Q: The target is a DUF4142 domain-containing protein from Bacteroidota.

Target sequence: MKNKLIVPLMSLMLSATVLDAQDRTDPVKEANSANEKKSDQKLVNEDDAQFLVKSADARMMDSREGKLALERGTTAAIRNYGSLMVKDQAMLLGKIKQLATNRKISLPADISNDKKEGHDELREKTGEDFDKKFIKMMIIDHERDVKLFKKAVESDDKDISNFAKKYQPMIQSHLDKINAIKG

Starting binder: MLTEEIRKEGAKKIRALIDEFKEEYKGLDEELMEILDEVEELVDEYKDDENFLDDFWDAVLEFMGPDKSPHFDFQIKLHDIKEEMLKANE

Here is the predicted structure of the unmutated complex.
């Protein structure tokens, strides 16, 4: 008799659900943990690291979802916004990577788990349902970005504050455009 | 500035959303339960704030970020309630 078959079904179902959520290392949590250790050693500034990590996560999401919108957007407005995201977010991510490298700040290798879940749901949608979810995802992400960049303008690190000052208007323009598309 | 009536109705809808997610994920996602408890505390903290939308939403965005929220759908539905409150105030 196989004693392993006696494992309760509830335990297996809970383990599978919990393992899916807990087995997926969150790339942002991983980067934050690495930078916290460096900050404890006074090797990096914690607030600057938080800005660069959160901004990299957002740039990767916006570029990825932008590519999907370019392929699946039902209107020219949505597809053009997708193209804009691919272009602008890739440029911003490149600058964020340079700022992080110069400061030995760890960046996430991939988007956060909540953004992966949002991406997976978006990828299953077509037509008007795709457009509606894409718009909402872009609005929430860019609302967070506007706040994030506004805070980074106050950094004591001149390169980070200058980066935030230079590109905050672009982030605001992205938000204004997607709000206009929403109607 | 929101009227007291709009703030009360918005808070009621946010609490209903929290209860919906708590029931759906009860026993499945302990981190989500903690997050939802904190969002409910923010509702209580800001319910009498004339700037409820700005202050509550800013607090949620700061708290429920990429490293604390597994559910983008909750963020979307919460944002939908914010939009409804803005429209009602017009």
């Amino acid at each position: 008799m196989k004693n392993k078959l006696i494992v309760p079904l509830m335990s297996l179902m809970l383990s599978a659900t919990v393992l899916d959520a807990q087995d997926r290392t969150d790339p942002v949590k991983e980067a934050n943990s690495a930078n916290e250790k460096k900050s404890d050693q006074k090797l990096v500034n914690e607030d600057d690291a938080q800005f660069l990590v959160k901004s990299a996560d957002a740039r990767m999401m916006d570029s990825r979802e932008g590519k999907l919108a370019l392929e699946r957007g039902t209107t020219a407005a949505i597809r053009n916004y997708g193209s804009l995201m691919v272009k602008d977010q890739a440029m911003l991510l490149g600058k964020i990577k340079q700022l992080a490298t110069n400061r030995k700040i760890s960046l996430p290798a991939d988007i956060s788990n909540d953004k992966k879940e949002g991406h997976d749901e978006l990828r299953e949608k077509t037509g008007e349902d795709f457009d509606k979810k894409f718009i909402k995802m872009m609005i929430i992400d860019h609302e967070r970005d506007v706040k994030l960049f506004k805070k980074a303008v106050e950094s004591d690190d001149k390169d980070i504050s200058n980066f935030a000052k230079k590109y905050q208007p672009m982030i605001q323009s992205h938000l204004d455009k997607i709000n206009a598309i929403k109607g | 500035m929101l009227t007291e009536e709009i703030r009360k109705e918005g808070a009621k809808k946010i609490r209903a959303l929290i209860d919906e997610f708590k029931e759906e994920y009860k026993g499945l996602d302990e981190e989500l339960m903690e997050i939802l408890d904190e969002v409910e505390e923010l509702v209580d903290e800001y319910k009498d704030d004339e700037n409820f939308l700005d202050d509550f939403w800013d607090a949620v965005l700061e708290f429920m970020g990429p490293d604390k929220s597994p559910h983008f759908d909750f963020q979307i539905k919460l944002h939908d309630i914010k939009e409804e409150m803005l429209k009602a105030n017009e």

A: All structures and binding effects here are model predictions, so experiments might show something different.

Q: Binder D58, in helix 3, rests against target K147. How would you describe the impact of D58E on binding?

A: Negative, by prediction. E58 forms a salt bridge with K147, but the pose shifts, and binder P66 and H79 lose contacts with target V28 and E143. Those losses may outweigh the new charge pair.

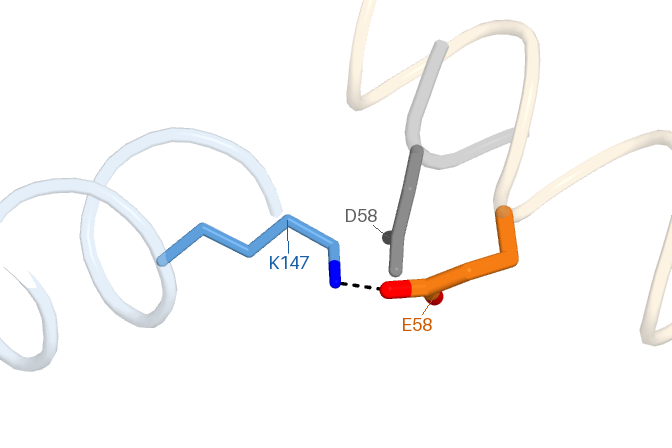
D58E beside target K147, with the old side chain gray, the new one orange and target residues blue. Only one of the repeated predictions is pictured each time, with dashes for its possible hydrogen bonds; the text goes by what most predictions agree on, which may be fewer bonds.

Q: Binder P70, in a loop, only grazes target D114. What does P70Q do to binding strength?

A: Predicted strength falls sharply, and no reliable pose emerges. Proline restricts the backbone, so it may hold this loop in shape despite making little contact.

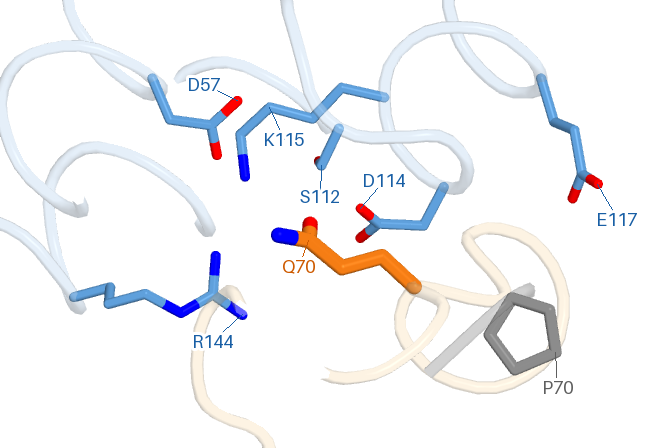
P70Q overlaid on the earlier pose, near target D114, K115 and E117.

Q: Binder D58 still lies against target K147. Does binding get better or worse with D58N?

A: Neither, as modelled. N58 hydrogen-bonds to K147, suggesting that a negative charge is dispensable here. The starting binder remains the working design.

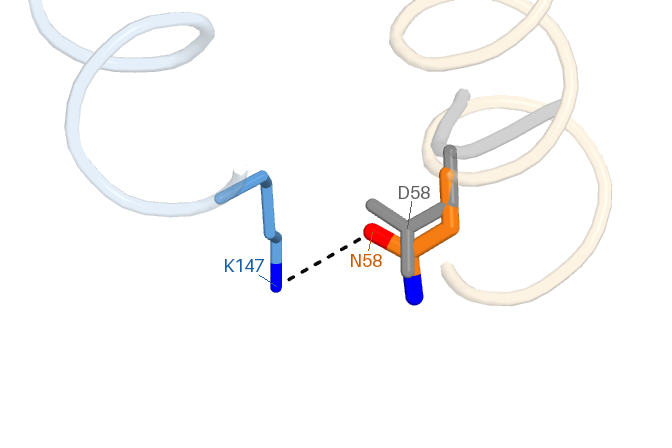
D58N with target K147.

Q: Binder P66, in the loop, touches target V28. Should I expect P66S to leave binding intact or change it?

A: Expect a change for the better, making this the working design. S66 settles against target K54 instead, while binder D58 leaves target K147. A more flexible residue may help the loop seat itself.

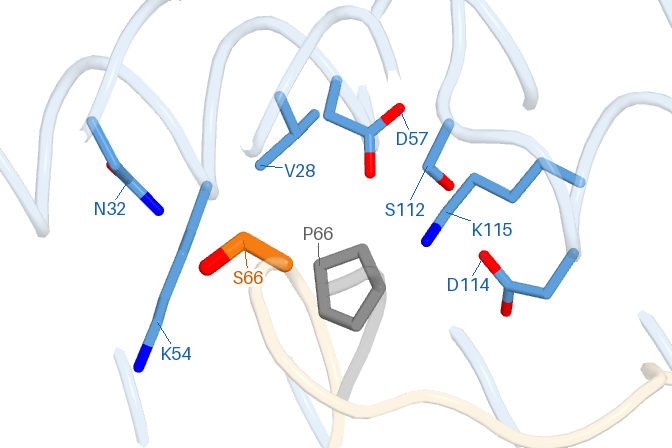
P66S among target V28, K54 and D114.

Q: Binder I76, in helix 4, packs against target K133, K136 and I140. How would you describe the impact of I76Q?

A: Strongly negative, by prediction. Q76 hydrogen-bonds to K133 and K136 but leaves I140, and binder H71 and F72 lose some packing. Hydrogen bonds seem a poor substitute for a hydrophobic side chain against isoleucine and the lysines' carbon stems.

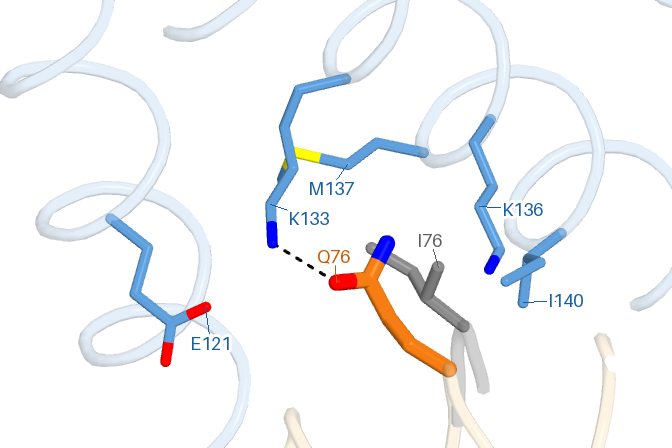
I76Q with target K133, K136 and I140.

Q: Binder K68, in the loop, has no lasting contact with the target. What does K68R do to binding strength?

A: Computed strength is essentially unaffected. Arginine keeps the charge and likewise finds no steady partner, so the working design keeps lysine.

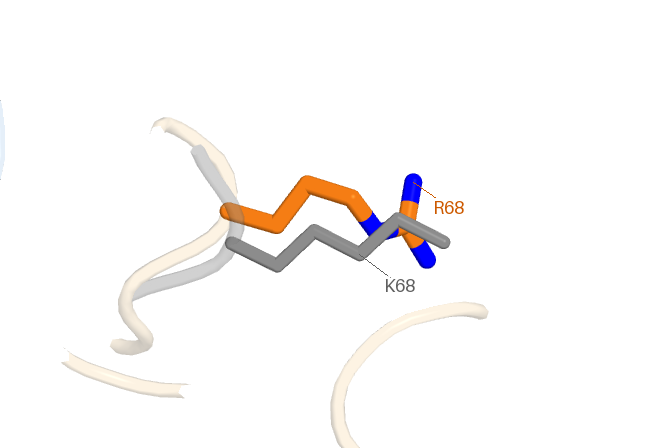
K68R, with no target residue near enough to draw.

Q: Binder E83, in helix 4, forms a salt bridge with target K182. Is binding better or worse with E83V?

A: Worse, the prediction says. Short, uncharged valine makes no steady contact, and the lost bridge is the likely cost.

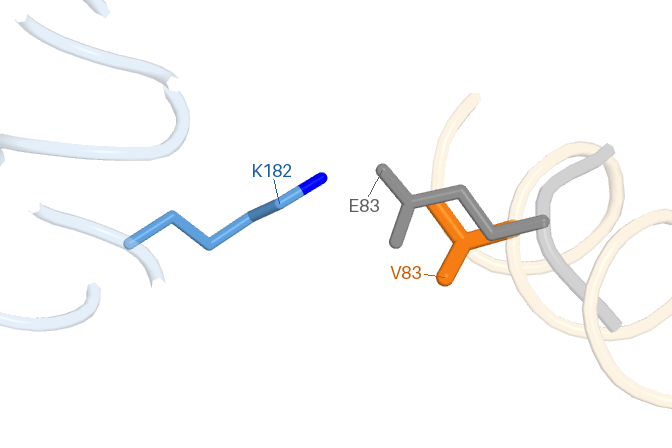
E83V with target K182.

Q: Binder H79, in helix 4, touches target I140 and hydrogen-bonds to target E143. Should I expect H79W to change binding?

A: Yes, predicted binding improves, and H79W joins the working design. Tryptophan spreads across target K136, I139, I140 and K182, and binder D58 returns to target K147. The larger ring probably helps by covering more nonpolar surface.

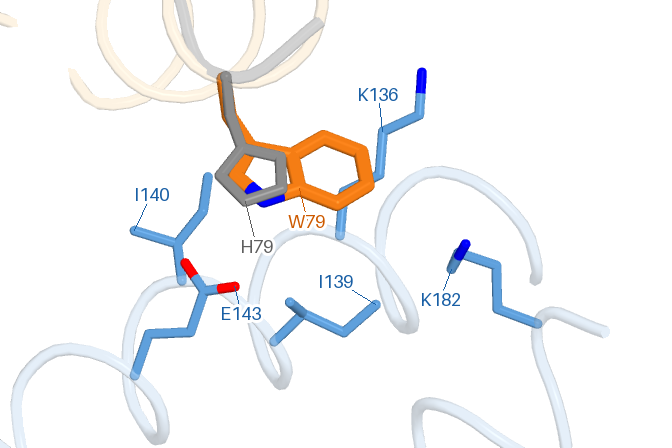
H79W with target K136, I139, I140, E143 and K182.

Q: Binder S69 touches target D114, and binder K82 skims target E143. Binder F72 packs against target M61, D114, K115, M137 and I140, with a backbone hydrogen bond to E117. What is the impact of S69K/F72Y/K82N?

A: Negative, as modelled. K69 pairs with target E121, Y72 hydrogen-bonds to target D141, and N82 has no steady partner. The pose shifts, gaining some contacts but breaking salt bridges from binder E31 and D58 to target K29 and K147. No single mutation can be blamed.

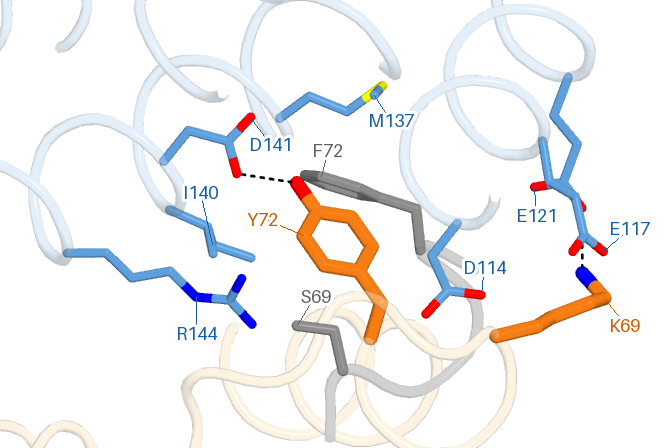
F72Y and S69K near target E117, E121, I140 and D141.

Q: Binder D73, in helix 4, sits near the like-charged target E121. What does D73S do to binding strength?

A: Predicted strength drops steeply. S73 makes no steady contact, and removing an apparent repulsion doesn't explain the loss. D73 paired with target K133 in the starting design, so that attraction may still matter.

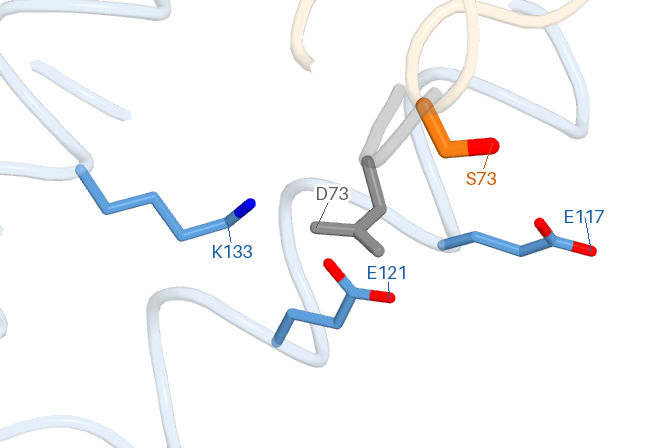
D73S with target E117, E121 and K133.

Q: Binder F72 still lies against target M61, D114, K115, M137 and I140. Is binding better or worse with F72N?

A: Neither, by prediction. N72 keeps the backbone hydrogen bond to target E117, touches target G118 and hydrogen-bonds to target K133, while binder I76 loses some packing. The new contacts may offset the missing ring. The working design keeps F72.

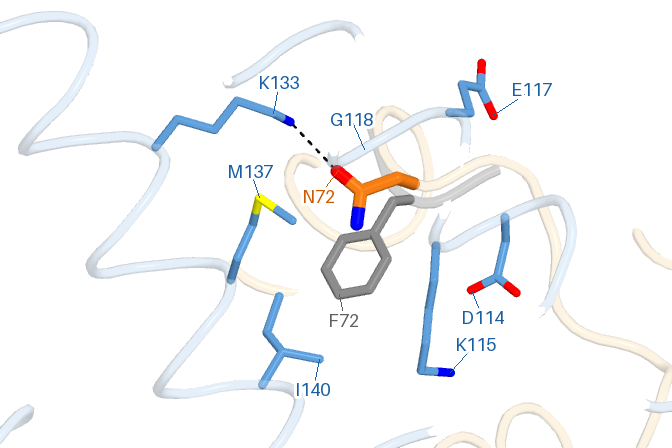
F72N with target E117, G118, K133, M137 and I140.

Q: Binder G10, in helix 1, and loop residues L28 and K68 all lack steady target contacts. Should I expect G10A/L28K/K68R to change binding?

A: Expect an improvement, and all three enter the working design. A10 and K28 stay off the interface, while R68 touches target E117 and forms a salt bridge with target D114. The pose shifts: binder W57 reaches target I140, and binder L61 and M64 make backbone hydrogen bonds with target R144, though contacts with target K29, N32 and M61 are lost.

Alanine may steady the helix, and lysine may suit an exposed loop. K68R alone made little difference earlier, so the credit belongs to the combination.

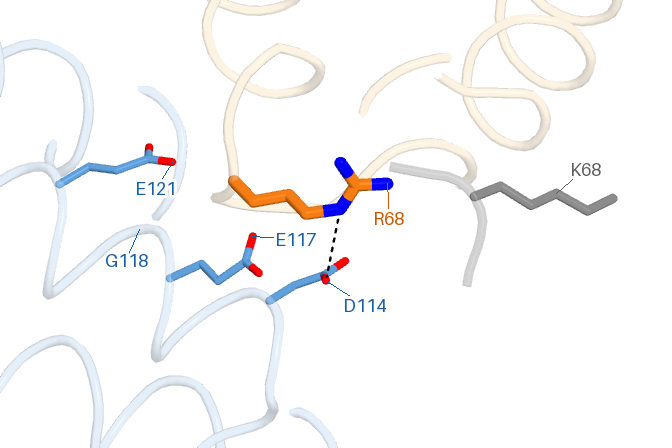
K68R near target D114, E117 and E121, with the old binder overlaid on the new pose.

Q: Binder S69, in the loop, now hydrogen-bonds to target E121. How would you describe the impact of S69A?

A: Negligible, as computed, so serine stays. A69 rests on target D114 in a shifted pose. The binder loses its backbone bonds to target R144 but gains contacts with target K29, N32 and K54, perhaps an even trade.

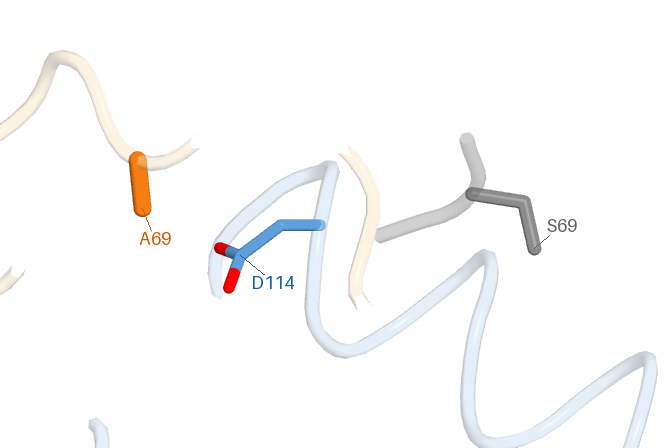
S69A beside target D114, with the old binder overlaid on the new pose.

Q: Binder D58 touches target K147. In the loop, binder G65 brushes target R144, and binder D67 pairs with target K115 while lying near target D141. What does D58W/G65D/D67S do to binding strength?

A: Predicted strength barely moves, and the working design stands. W58 packs against K147, D65 forms salt bridges with K115 and R144 but nears target D57, and S67 makes a backbone hydrogen bond with target D114. Acidic character effectively moves along the loop, which may balance out.

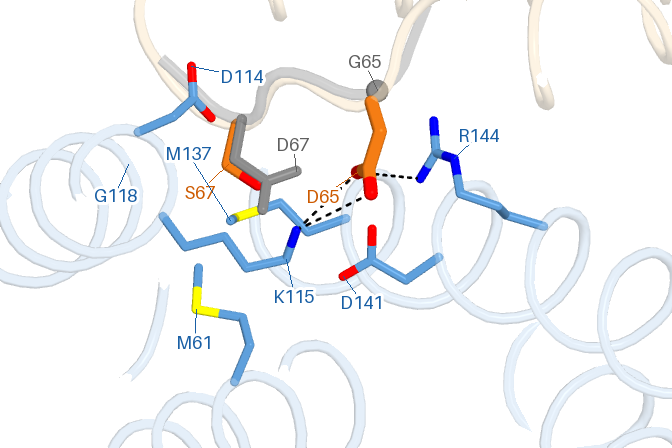
D67S and G65D near target D114, K115, D141 and R144.

Q: Binder W79 covers target K136, I139, I140 and K182, and now also hydrogen-bonds to target E143. Is binding better or worse with W79Y?

A: Worse, by prediction. Y79 keeps K136 and I139 and hydrogen-bonds to K182, but leaves I140 and E143. Binder E83 regains its bridge to K182, yet that apparently cannot make up for the smaller ring's reduced coverage.

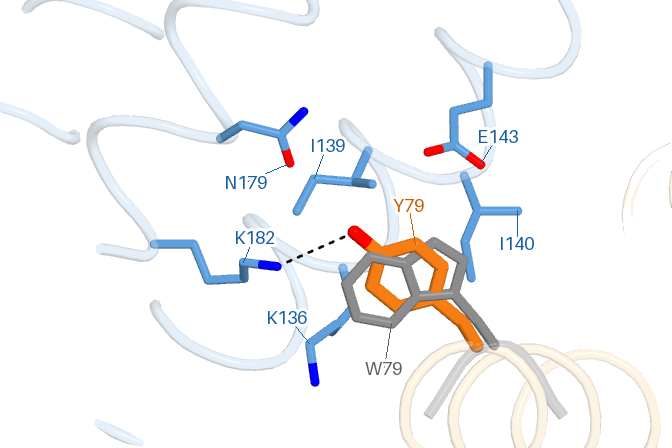
W79Y with target K136, I139, I140, E143 and K182.

Q: Binder F72 now packs against target K133, K136, M137 and I140, while binder D73 and loop residue E50 have no steady target contacts. Should I expect E50P/F72Y/D73E to change binding?

A: Expect a large change for the worse. Y72 only skims the target, P50 and E73 find no partners, and binder W57 and L61 lose contacts with target I140 and R144. Both variants containing F72Y fare poorly, as do both replacing D73, but this one isolates no cause.

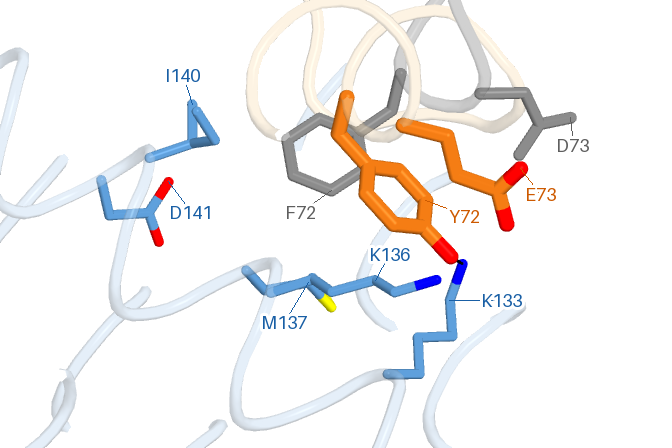
F72Y and D73E near target K133, K136, M137 and I140.

Q: Binder W79 still spans target K136, I139, I140 and K182 and bonds to target E143. What is the impact of W79E?

A: Negative, as modelled. E79 forms a salt bridge with K136 and touches I140, but gives up I139 and K182 and puts negative charge beside E143. Even with binder K82 now pairing with E143, broad packing seems more valuable here.

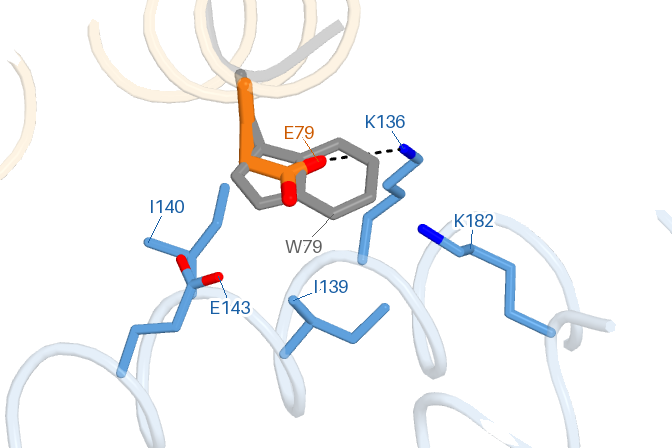
W79E with target K136, I139, I140, E143 and K182.

Q: Which design comes out best?

A: The one carrying G10A/L28K/P66S/K68R/H79W. It is predicted to bind far better than the starting binder, with a confidently modelled interface.

Final sequence: MLTEEIRKEAAKKIRALIDEFKEEYKGKDEELMEILDEVEELVDEYKDDENFLDDFWDAVLEFMGSDRSPHFDFQIKLWDIKEEMLKANE

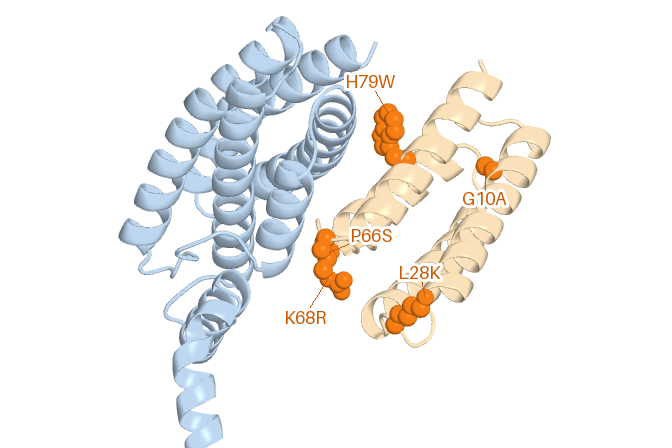
The final complex, with the target pale blue, the binder pale orange and side chains that differ from the start as orange spheres.

Q: What does this target want from a binder?

A: The predictions favor nonpolar packing from helix 4 against target K133, K136, M137, I139 and I140. Binder position 79 does best with tryptophan, ahead of histidine, tyrosine and glutamate, and position 76 prefers hydrophobic isoleucine to glutamine. F72 shares this patch, although asparagine is tolerated in an earlier pose.

Around that core, binder W57 and L61 meet target I140, E143, R144 and K147, binder Q75 hydrogen-bonds to R144, and binder D80 pairs with K136. The loop favors serine over proline at 66, and its D67 and R68 complement target K115 and D114. Position 69 accepts serine or alanine, and 58 accepts aspartate or asparagine.

The predictions argue against glutamate at 58, valine at 83 and possibly tyrosine at 72. They also favor keeping P70 and D73, whose sparse contacts understate their apparent importance, and avoiding swaps that gain a salt bridge or hydrogen bond at the expense of packing at 76 or 79.